Single and combined changes to a minibinder against the lactose phosphotransferase system repressor

The target is the bacterial lactose phosphotransferase system repressor, possibly one domain of it. The binding site is an exposed strand edge flanked by helices and loops, with several aromatic side chains nearby.

Target sequence: MGHMLKAARHDAIIELLRDRPAMRTVDVARNLNVSMATARRDCIALEDKGIIERSWGGIQLVTSVDDHFGDVMNHHAQAKAAIARKAAELVHDGDTIIMDIGTTVHHLSGLLTGRSITVLTASLPVFEALKTAPDVTVVVLGGVWSERYQCFDGQFVAEALTHHQADLAFLGCSGVSANGRVRDTSRSQAHIKQAIIAAATRSYLLVDSEKFPGVGAHSPFTIEEVSGVITTGPLPLDFDAHGESTVEVITA

Starting binder, 64 residues: MVKLPEPLIGIEGFQWAEIKTDEDGDLVADFYFNIKGKQRVITVKAKSFVELYEKFLKEYEKLL

Modelled complex:
């Protein structure tokens, strides 16, 4: 039995692209040990879903699900900004906070420049947003540099987190399944998210509606493992089989 | 090439760096390492990130 399921192949393609600027379809076929016909069909399917796009060097991950840039970007930007504003209300002077990678978490970093806080992050965008804020101490977590995602990555980021304790953590994700399983396209990033949750007294998943169900073959945690979820609408979830979920839901 | 300052990428034993601006506007950083099984800290102060990393590299090389 050497066949991968289509969903597993699609997630593997996404993982291959995570740390690369682009890949050719022949490289996809080689890395997955599938025929060129299979690789082409998989890439076409992912492109049709808006997950990957063509570039000069082959295919690469899309940061948006469609090409209607103006209206769609403003809608998603407004949702991310609303979520970030709610997240910022949880932050108080004197806090130590952990900031994950991701565009929604990045929106939050821009709102914190006036605070007196300590911020732990492996993210270059978060570092760049806060590096000259006069009352912010930025702790850059070391690891293997990921040019694609502009962050330190890998097991040493997770290890560095074991030496710290934070009051709050803010996490992003690639998706959330209907059963409450959080999804990520990168195994190393999924491992780091587990370490982030472990290092913080309270943790919040920042997620907009596009992430339900989202994408990703890796499940770093379930919704029940964070303190709360900050989102823009009702959670389309059916995982609360016991009816006593302790997860706080904050609607932005 | 590298978007982060070169001293942090590929540095053996690098764990994390704490970076802040002091009351005079100077950058102050503590760089944490594990080199040859020993925990080490390099503290530098500078007026710019370029100067900060130059001072860091100078001190780091003494540990090799």
């Amino acid at each position: 039995m050497g066949h991968m399921l289509k969903a597993a192949r699609h997630d593997a393609i996404i993982e291959l692209l995570r740390d690369r600027p682009a890949m050719r379809t022949v490289d996809v076929a080689r890395n997955l040990n599938v025929s060129m016909a299979t690789a082409r069909r998989d890439c076409i399917a992912l492109e049709d879903k808006g997950i990957i796009e063509r570039s000069w060097g082959g295919i690469q991950l899309v940061t948006s699900v469609d090409d209607h840039f103006g209206d769609v970007m403003n809608h998603h930007a407004q949702a991310k900004a609303a979520i970030a504003r709610k997240a910022a209300e949880l932050v108080h002077d004197g806090d130590t906070i952990i900031m994950d990678i991701g565009t929604t978490v990045h929106h939050l970093s821009g709102l914190l420049t006036g605070r007196s806080i300590t911020v732990l992050t492996a993210s270059l965008p978060v570092f760049e947003a806060l590096k000259t804020a006069p009352d912010v101490t930025v702790v850059v977590l070391g690891g293997v540099w990921s040019e694609r995602y502009q962050c330190f990555d890998g097991q040493f980021v997770a290890e560095a987190l074991t030496h710290h304790q934070a009051d709050l953590a803010f996490l992003g994700c690639s998706g959330v399944s209907a059963n409450g399983r959080v999804r990520d396209t990168s195994r190393s990033q999924a491992h780091i998210k587990q370490a982030i949750i472990a290092a913080a007294t309270r943790s919040y998943l920042l997620v907009d509606s596009e992430k339900f169900p989202g994408v990703g073959a890796h499940s770093p945690f379930t919704i029940e493992e964070v303190s709360g979820v900050i989102t823009t609408g009702p959670l389309p979830l059916d995982f609360d089989a016991h009816g006593e979920s302790t997860v706080e839901v904050i609607t932005a | 090439m590298v978007k982060l300052p070169e001293p942090l990428i590929g540095i053996e034993g690098f764990q994390w760096a704490e970076i802040k601006t002091d009351e005079d506007g100077d950058l102050v950083a503590d760089f944490y390492f594990n080199i040859k099984g020993k925990q080490r800290v390099i503290t530098v102060k500078a007026k710019s990130f370029v100067e900060l990393y130059e001072k860091f590299l100078k001190e780091y090389e003494k540990l090799l």

At the start, the binder's first strand pairs with the target through backbone hydrogen bonds, from binder Gln15, Ala17 and Ile19 to target Gly142, Val140 and Val138, respectively. All structures and outcomes here are computed by structure prediction, not measured in an assay. Each step alters the binder and is compared with the working design, the best so far.

The first step is Gln15Glu + Trp16Met + Glu18Leu. Gln15 bonds to target Gly142, Trp16 lies against target Val139, Leu141, Ala160, His163 and His164, and Glu18 touches target Val139. Predicted affinity falls sharply, and the changes are dropped. The variant cannot be placed reliably on the target. Losing the broad tryptophan ring is a plausible cause, but the three changes are not separated.

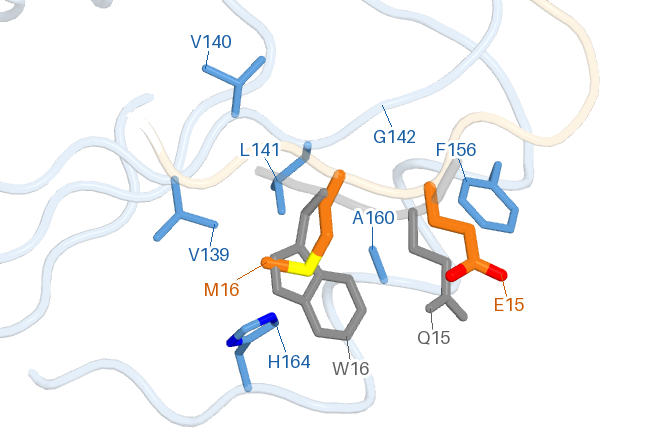
Trp16Met and Gln15Glu near target Val139, Leu141, Gly142 and His164, with old side chains gray, new ones orange and target residues blue. Dashes in these pictures mark polar contacts in a single prediction; a bond that most other predictions lack is treated as absent in the text.

Next is Ile9Asn + Thr21Lys. Ile9 rests on target Trp145, while Thr21 grazes the target from Lys131 to Pro134. With this pair in place, the binder is predicted to bind far more loosely, and the pair is discarded. No dependable binding mode emerges. Asparagine may suit the aromatic surface poorly, or the new lysine may be repelled by target Lys131.

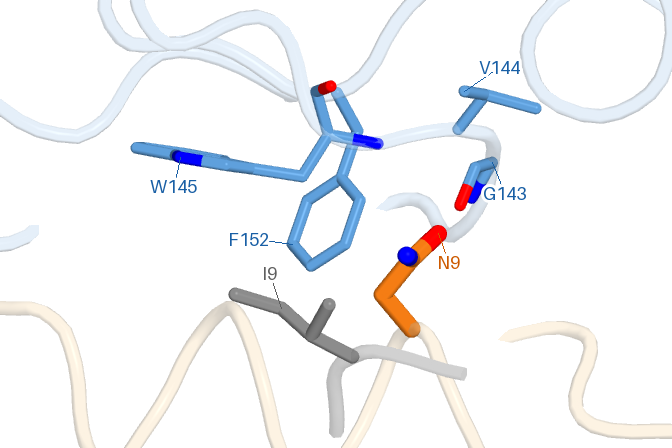
Ile9Asn beside target Val144, Trp145 and Phe152.

Glu12Met replaces a loop residue with no stable target contact. Computed affinity stays about level, so the working design stands. Methionine also finds no lasting partner, which probably explains the indifference.

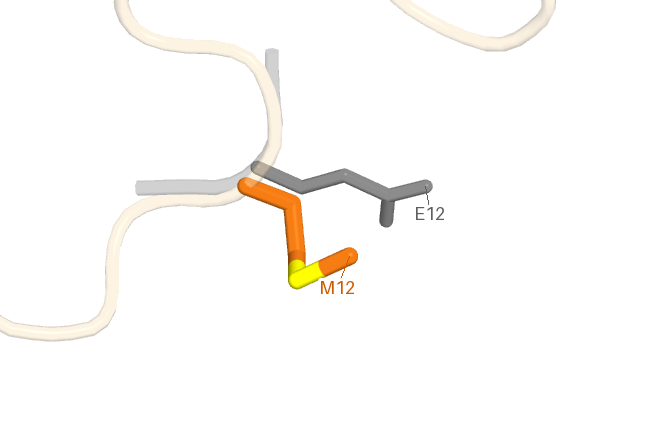
Glu12Met, with no target residue close enough to draw.

In Lys20Tyr + Phe49Tyr, the original lysine touches target Thr137 and the phenylalanine, on the binder's helix, meets target Phe127 and Lys131. Modelled binding is essentially unaffected, and neither change is kept. Both tyrosines preserve those contacts, and Tyr49 adds a hydrogen bond to the backbone of target Lys131. That bond may merely repay the cost of taking the hydroxyl out of water.

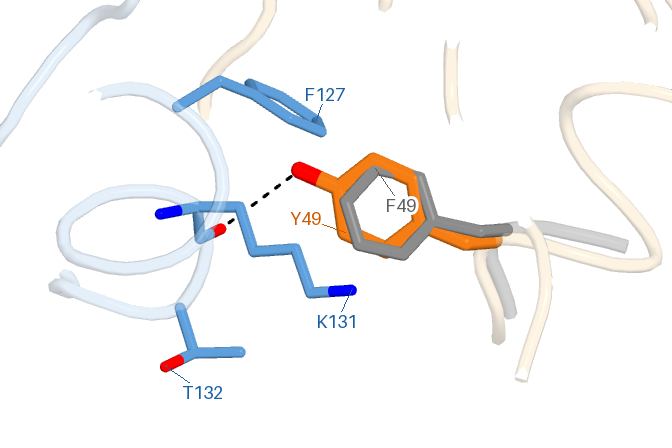
Phe49Tyr with target Phe127, Lys131 and Thr132.

Gln15Met alters the residue whose backbone bonds to target Gly142. The variant is expected to track the working design closely and is not retained. The bond survives, and binder Phe14 gains contact with target Phe152. Because the bond uses main-chain atoms, it plausibly tolerates a different side chain.

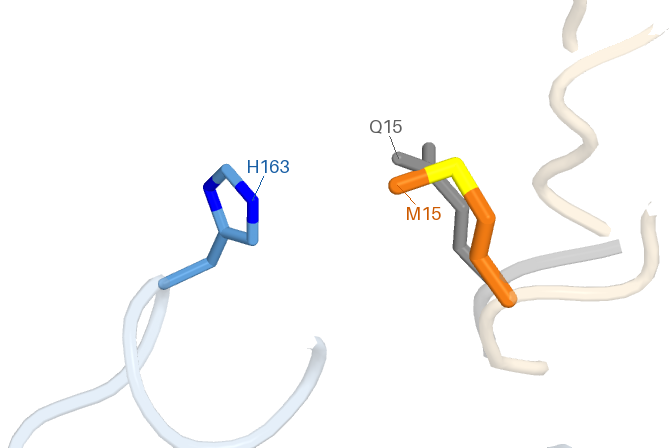
Gln15Met near target His163.

Thr21Val changes the strand residue that skims target Lys131, Thr132, Ala133 and Pro134. Predicted affinity rises, and this variant becomes the working design. Val21 settles against target Thr132. Valine keeps threonine's branched shape but has a methyl in place of the hydroxyl, which likely favors close nonpolar packing.

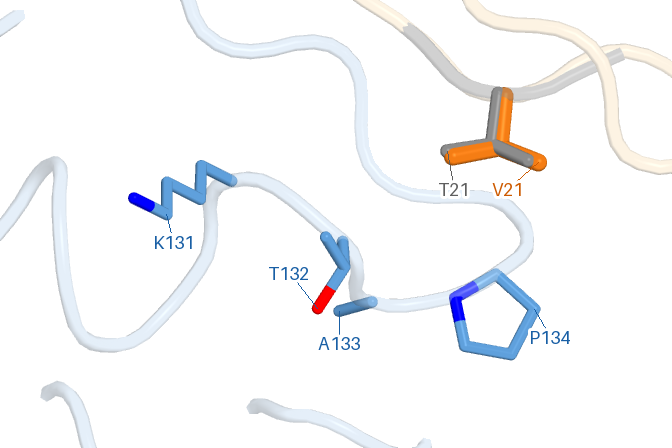
Thr21Val beside target Lys131, Thr132, Ala133 and Pro134.

Lys3Glu reverses the charge of a residue with no persistent target contact. The binder is predicted to bind much as before, and Lys3 stays. Glu3 forms a salt bridge with target Lys131 but also approaches target Glu128, so attraction and repulsion may cancel.

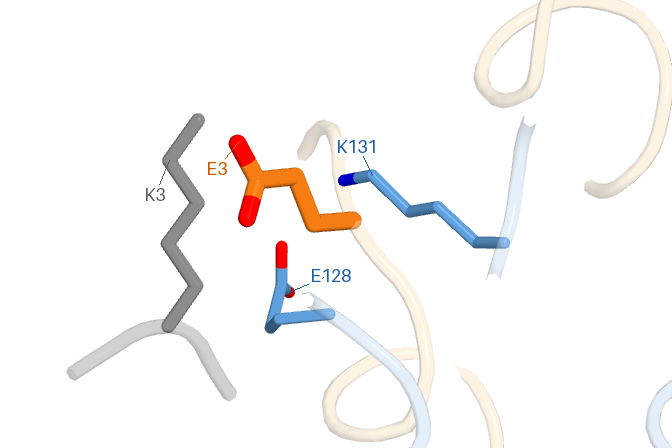
Lys3Glu near target Glu128 and Lys131, with the old binder laid onto the new pose.

Trp16Tyr exchanges the ring that spans target Val139, Leu141, Ala160, His163 and His164. Computed affinity is greatly diminished, and the change is rejected. The complex no longer has a well-defined arrangement. This single change isolates position 16 and suggests that aromatic character is not enough: the site appears to need the size and shape of tryptophan.

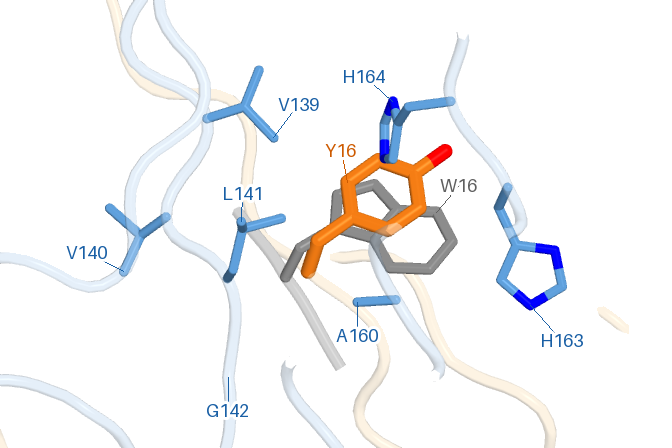
Trp16Tyr among target Val139, Leu141, Ala160, His163 and His164.

Pro5Phe + Trp16Ser combines a change at that tryptophan with one at a proline touching target Leu124, Trp145 and Phe152. Modelled binding suffers, and the pair is set aside. Ser16 only brushes target Val140 and Gly142. Phe5 keeps the proline's partners and adds target Ala122, Ser123, Phe127 and Val140, while binder Phe14 and Glu18 pick up target Phe152 and Thr137, respectively. These gains may cushion the loss of tryptophan, which could explain a smaller setback than with tyrosine.

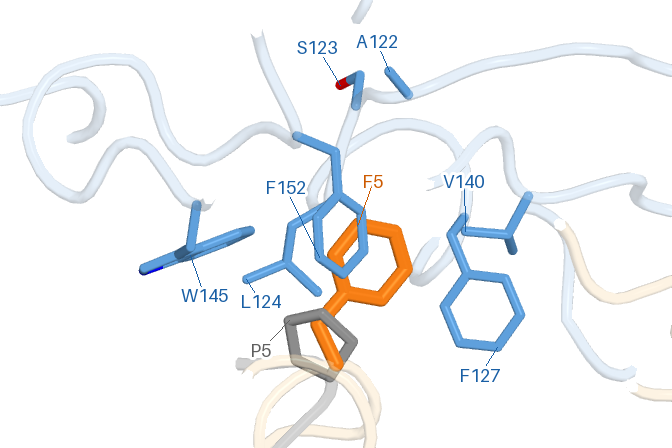
Pro5Phe with target Leu124, Phe127, Val140, Trp145 and Phe152.

Val2Gly + Pro5Ser + Phe49Met alters a valine with no regular partner, the same proline, and the helix residue on target Phe127 and Lys131. The variant is expected to perform about like the working design, which is unchanged. Gly2 and Ser5 make no lasting contact, Met49 touches target Lys131 and Thr132, and binder Trp16 loses both target histidines. Binder Phe14 reaches target Phe152, and binder Glu6 reaches target Leu124, though close to the like-charged Glu128. The new packing may offset the losses.

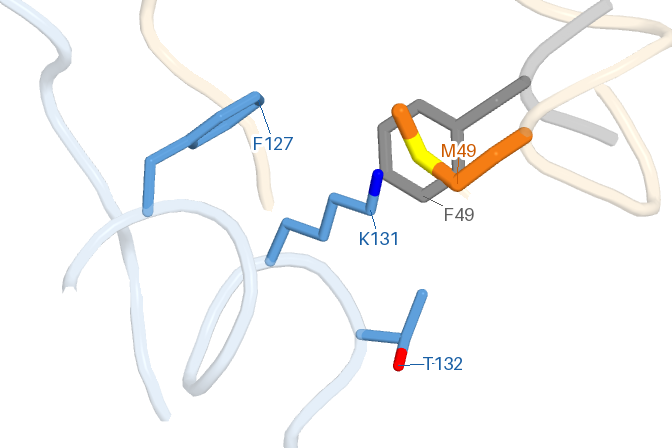
Phe49Met with target Phe127, Lys131 and Thr132.

Leu4Tyr + Phe14Tyr + Tyr53Phe follows. Leu4 and Tyr53 lightly touch target Leu124 and Phe127, respectively, and Phe14 sits on target Gly142. Predicted affinity is down steeply, and the set is dropped. The binder shifts: Tyr4 meets target Leu124 and Trp145, Tyr14 meets target Phe156, Phe49 gains target Phe152, and Phe53 has no stable partner. Binder Pro5 loses target Leu124 and Trp145, and binder Ile9 also leaves Trp145. Tyr4 may displace them, though no change is tested alone.

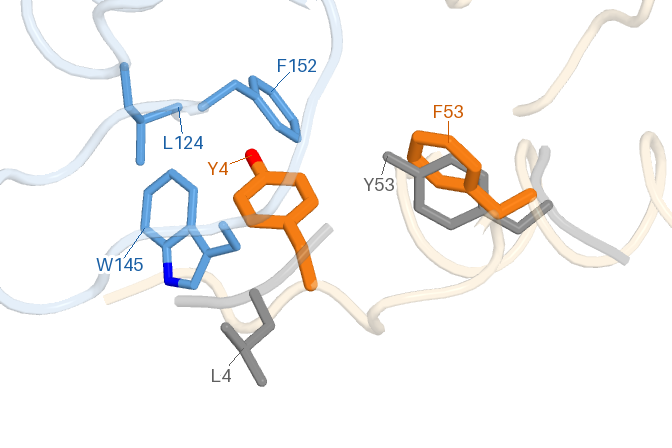
Leu4Tyr and Tyr53Phe with target Leu124, Trp145 and Phe152, the old binder laid onto the new pose.

Pro5Ile + Glu12Met + Glu23Lys changes the proline on target Leu124, Trp145 and Phe152, plus two glutamates without steady contacts. The binder is now predicted to bind more tightly, and all three changes carry forward. Ile5 keeps the proline's partners and adds target Phe127, while Met12 and Lys23 make no consistent contact. Added nonpolar packing is a reasonable explanation, but the change in charge could also contribute.

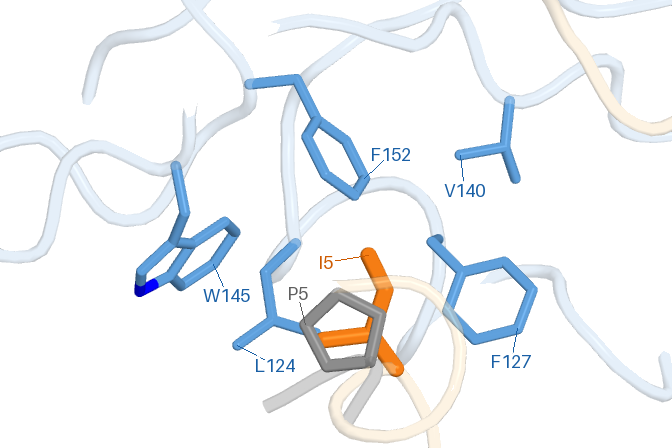
Pro5Ile among target Leu124, Phe127, Val140, Trp145 and Phe152.

In Ala17His + Leu27Tyr, the alanine bonds through its backbone to target Val140, and the leucine, on the second strand, has no stable target contact. Computed affinity drops far below that of the working design, and both changes are rejected. No reliable placement is found. Histidine may crowd the paired strands, or tyrosine may disturb the binder's own packing.

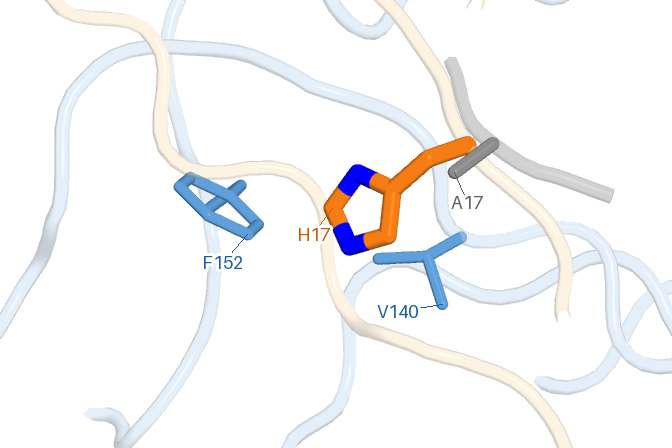
Ala17His near target Val140 and Phe152, with the variant laid onto the earlier design's pose.

Leu8Phe enlarges a loop residue at the fringe of target Phe152. Modelled binding weakens, so Leu8 remains. The new ring makes only the same marginal contact, and the contacts do not explain the decline.

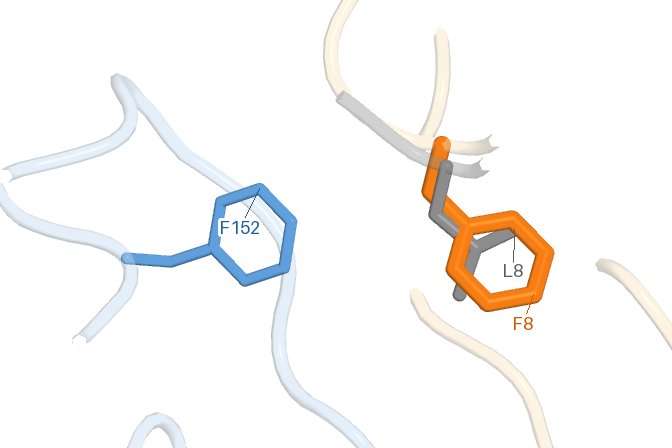
Leu8Phe beside target Phe152.

Glu6Lys reverses the charge at a loop position with no steady partner in the working design. The variant is expected to outbind that design and replaces it. Lys6 makes no lasting contact either, but the binder shifts. Binder Phe49 gains target Leu124 and Val140, binder Leu27 takes over target Lys131 from Leu4, and binder Ile5 leaves target Leu124 and Trp145. The benefit seems indirect, perhaps from relieving repulsion with target Glu128, which Glu6 approached in an earlier variant.

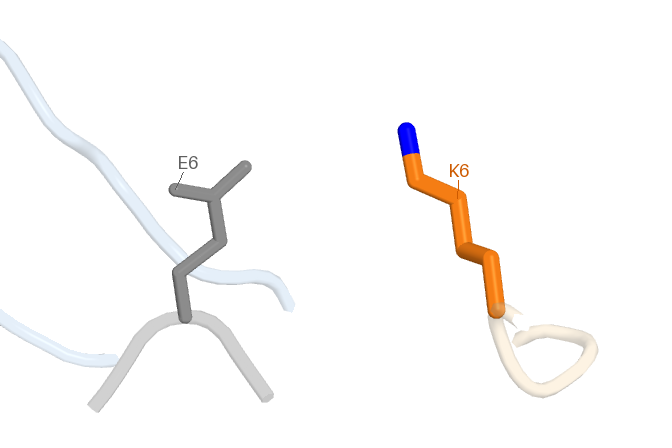
Glu6Lys, with the old binder laid onto the new pose and no target residue close enough to draw.

Gly13Pro + Leu64Gln changes a loop residue and the C-terminal residue, neither in stable contact with the target. Predicted affinity goes up, and both changes are kept. The new residues also lack steady partners, but binder Leu8 now lies against target Trp145 and Phe152, and binder Ile11 meets target Phe156, while Phe14 loses target Phe152. Proline may stiffen the loop in a useful shape, although its effect is not separated from that of Gln64.

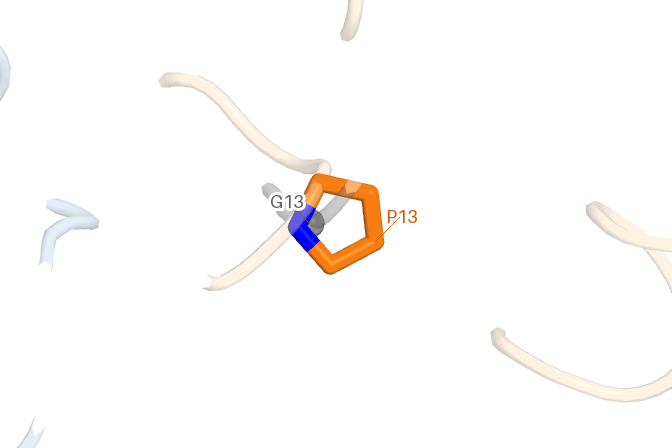
Gly13Pro, with the old binder laid onto the new pose and no target residue close enough to draw.

The best design overall carries Pro5Ile + Glu6Lys + Glu12Met + Gly13Pro + Thr21Val + Glu23Lys + Leu64Gln. It is predicted to bind far better than the start, with a confidently modelled interface in which Met12 now bonds to the backbone of target Gly143 and touches target Phe152.

Final sequence: MVKLIKPLIGIMPFQWAEIKVDKDGDLVADFYFNIKGKQRVITVKAKSFVELYEKFLKEYEKLQ

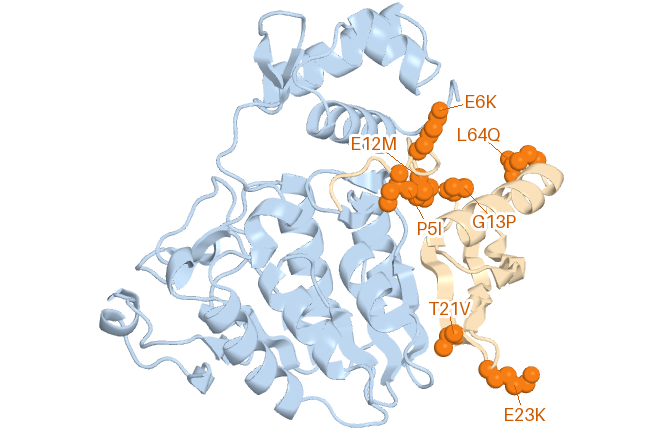
The final complex, with the target pale blue, the binder pale orange and side chains that differ from the start as orange spheres.

The predictions favor a binder that pairs along target Val138, Val140 and Gly142 through positions 19, 17 and 15, with tryptophan at 16 covering the patch around target Val139, Leu141 and Ala160. They also favor valine at 21 against target Thr132, and nonpolar side chains such as Ile19 and Phe49 against target Phe127. On the other flank, the preferred loop presents Leu8, Ile11 and Met12 to target Trp145, Phe156 and Phe152, with lysine at 6 and possibly proline at 13 helping indirectly. Position 15 tolerates methionine, and an added hydrogen bond or salt bridge at target Lys131 brings no clear predicted gain. The changes to avoid are a smaller residue at 16 and phenylalanine at 8. On weaker evidence from combined changes, the predictions also disfavor asparagine at 9, lysine at 21, and bulkier residues at 4, 17 or 27.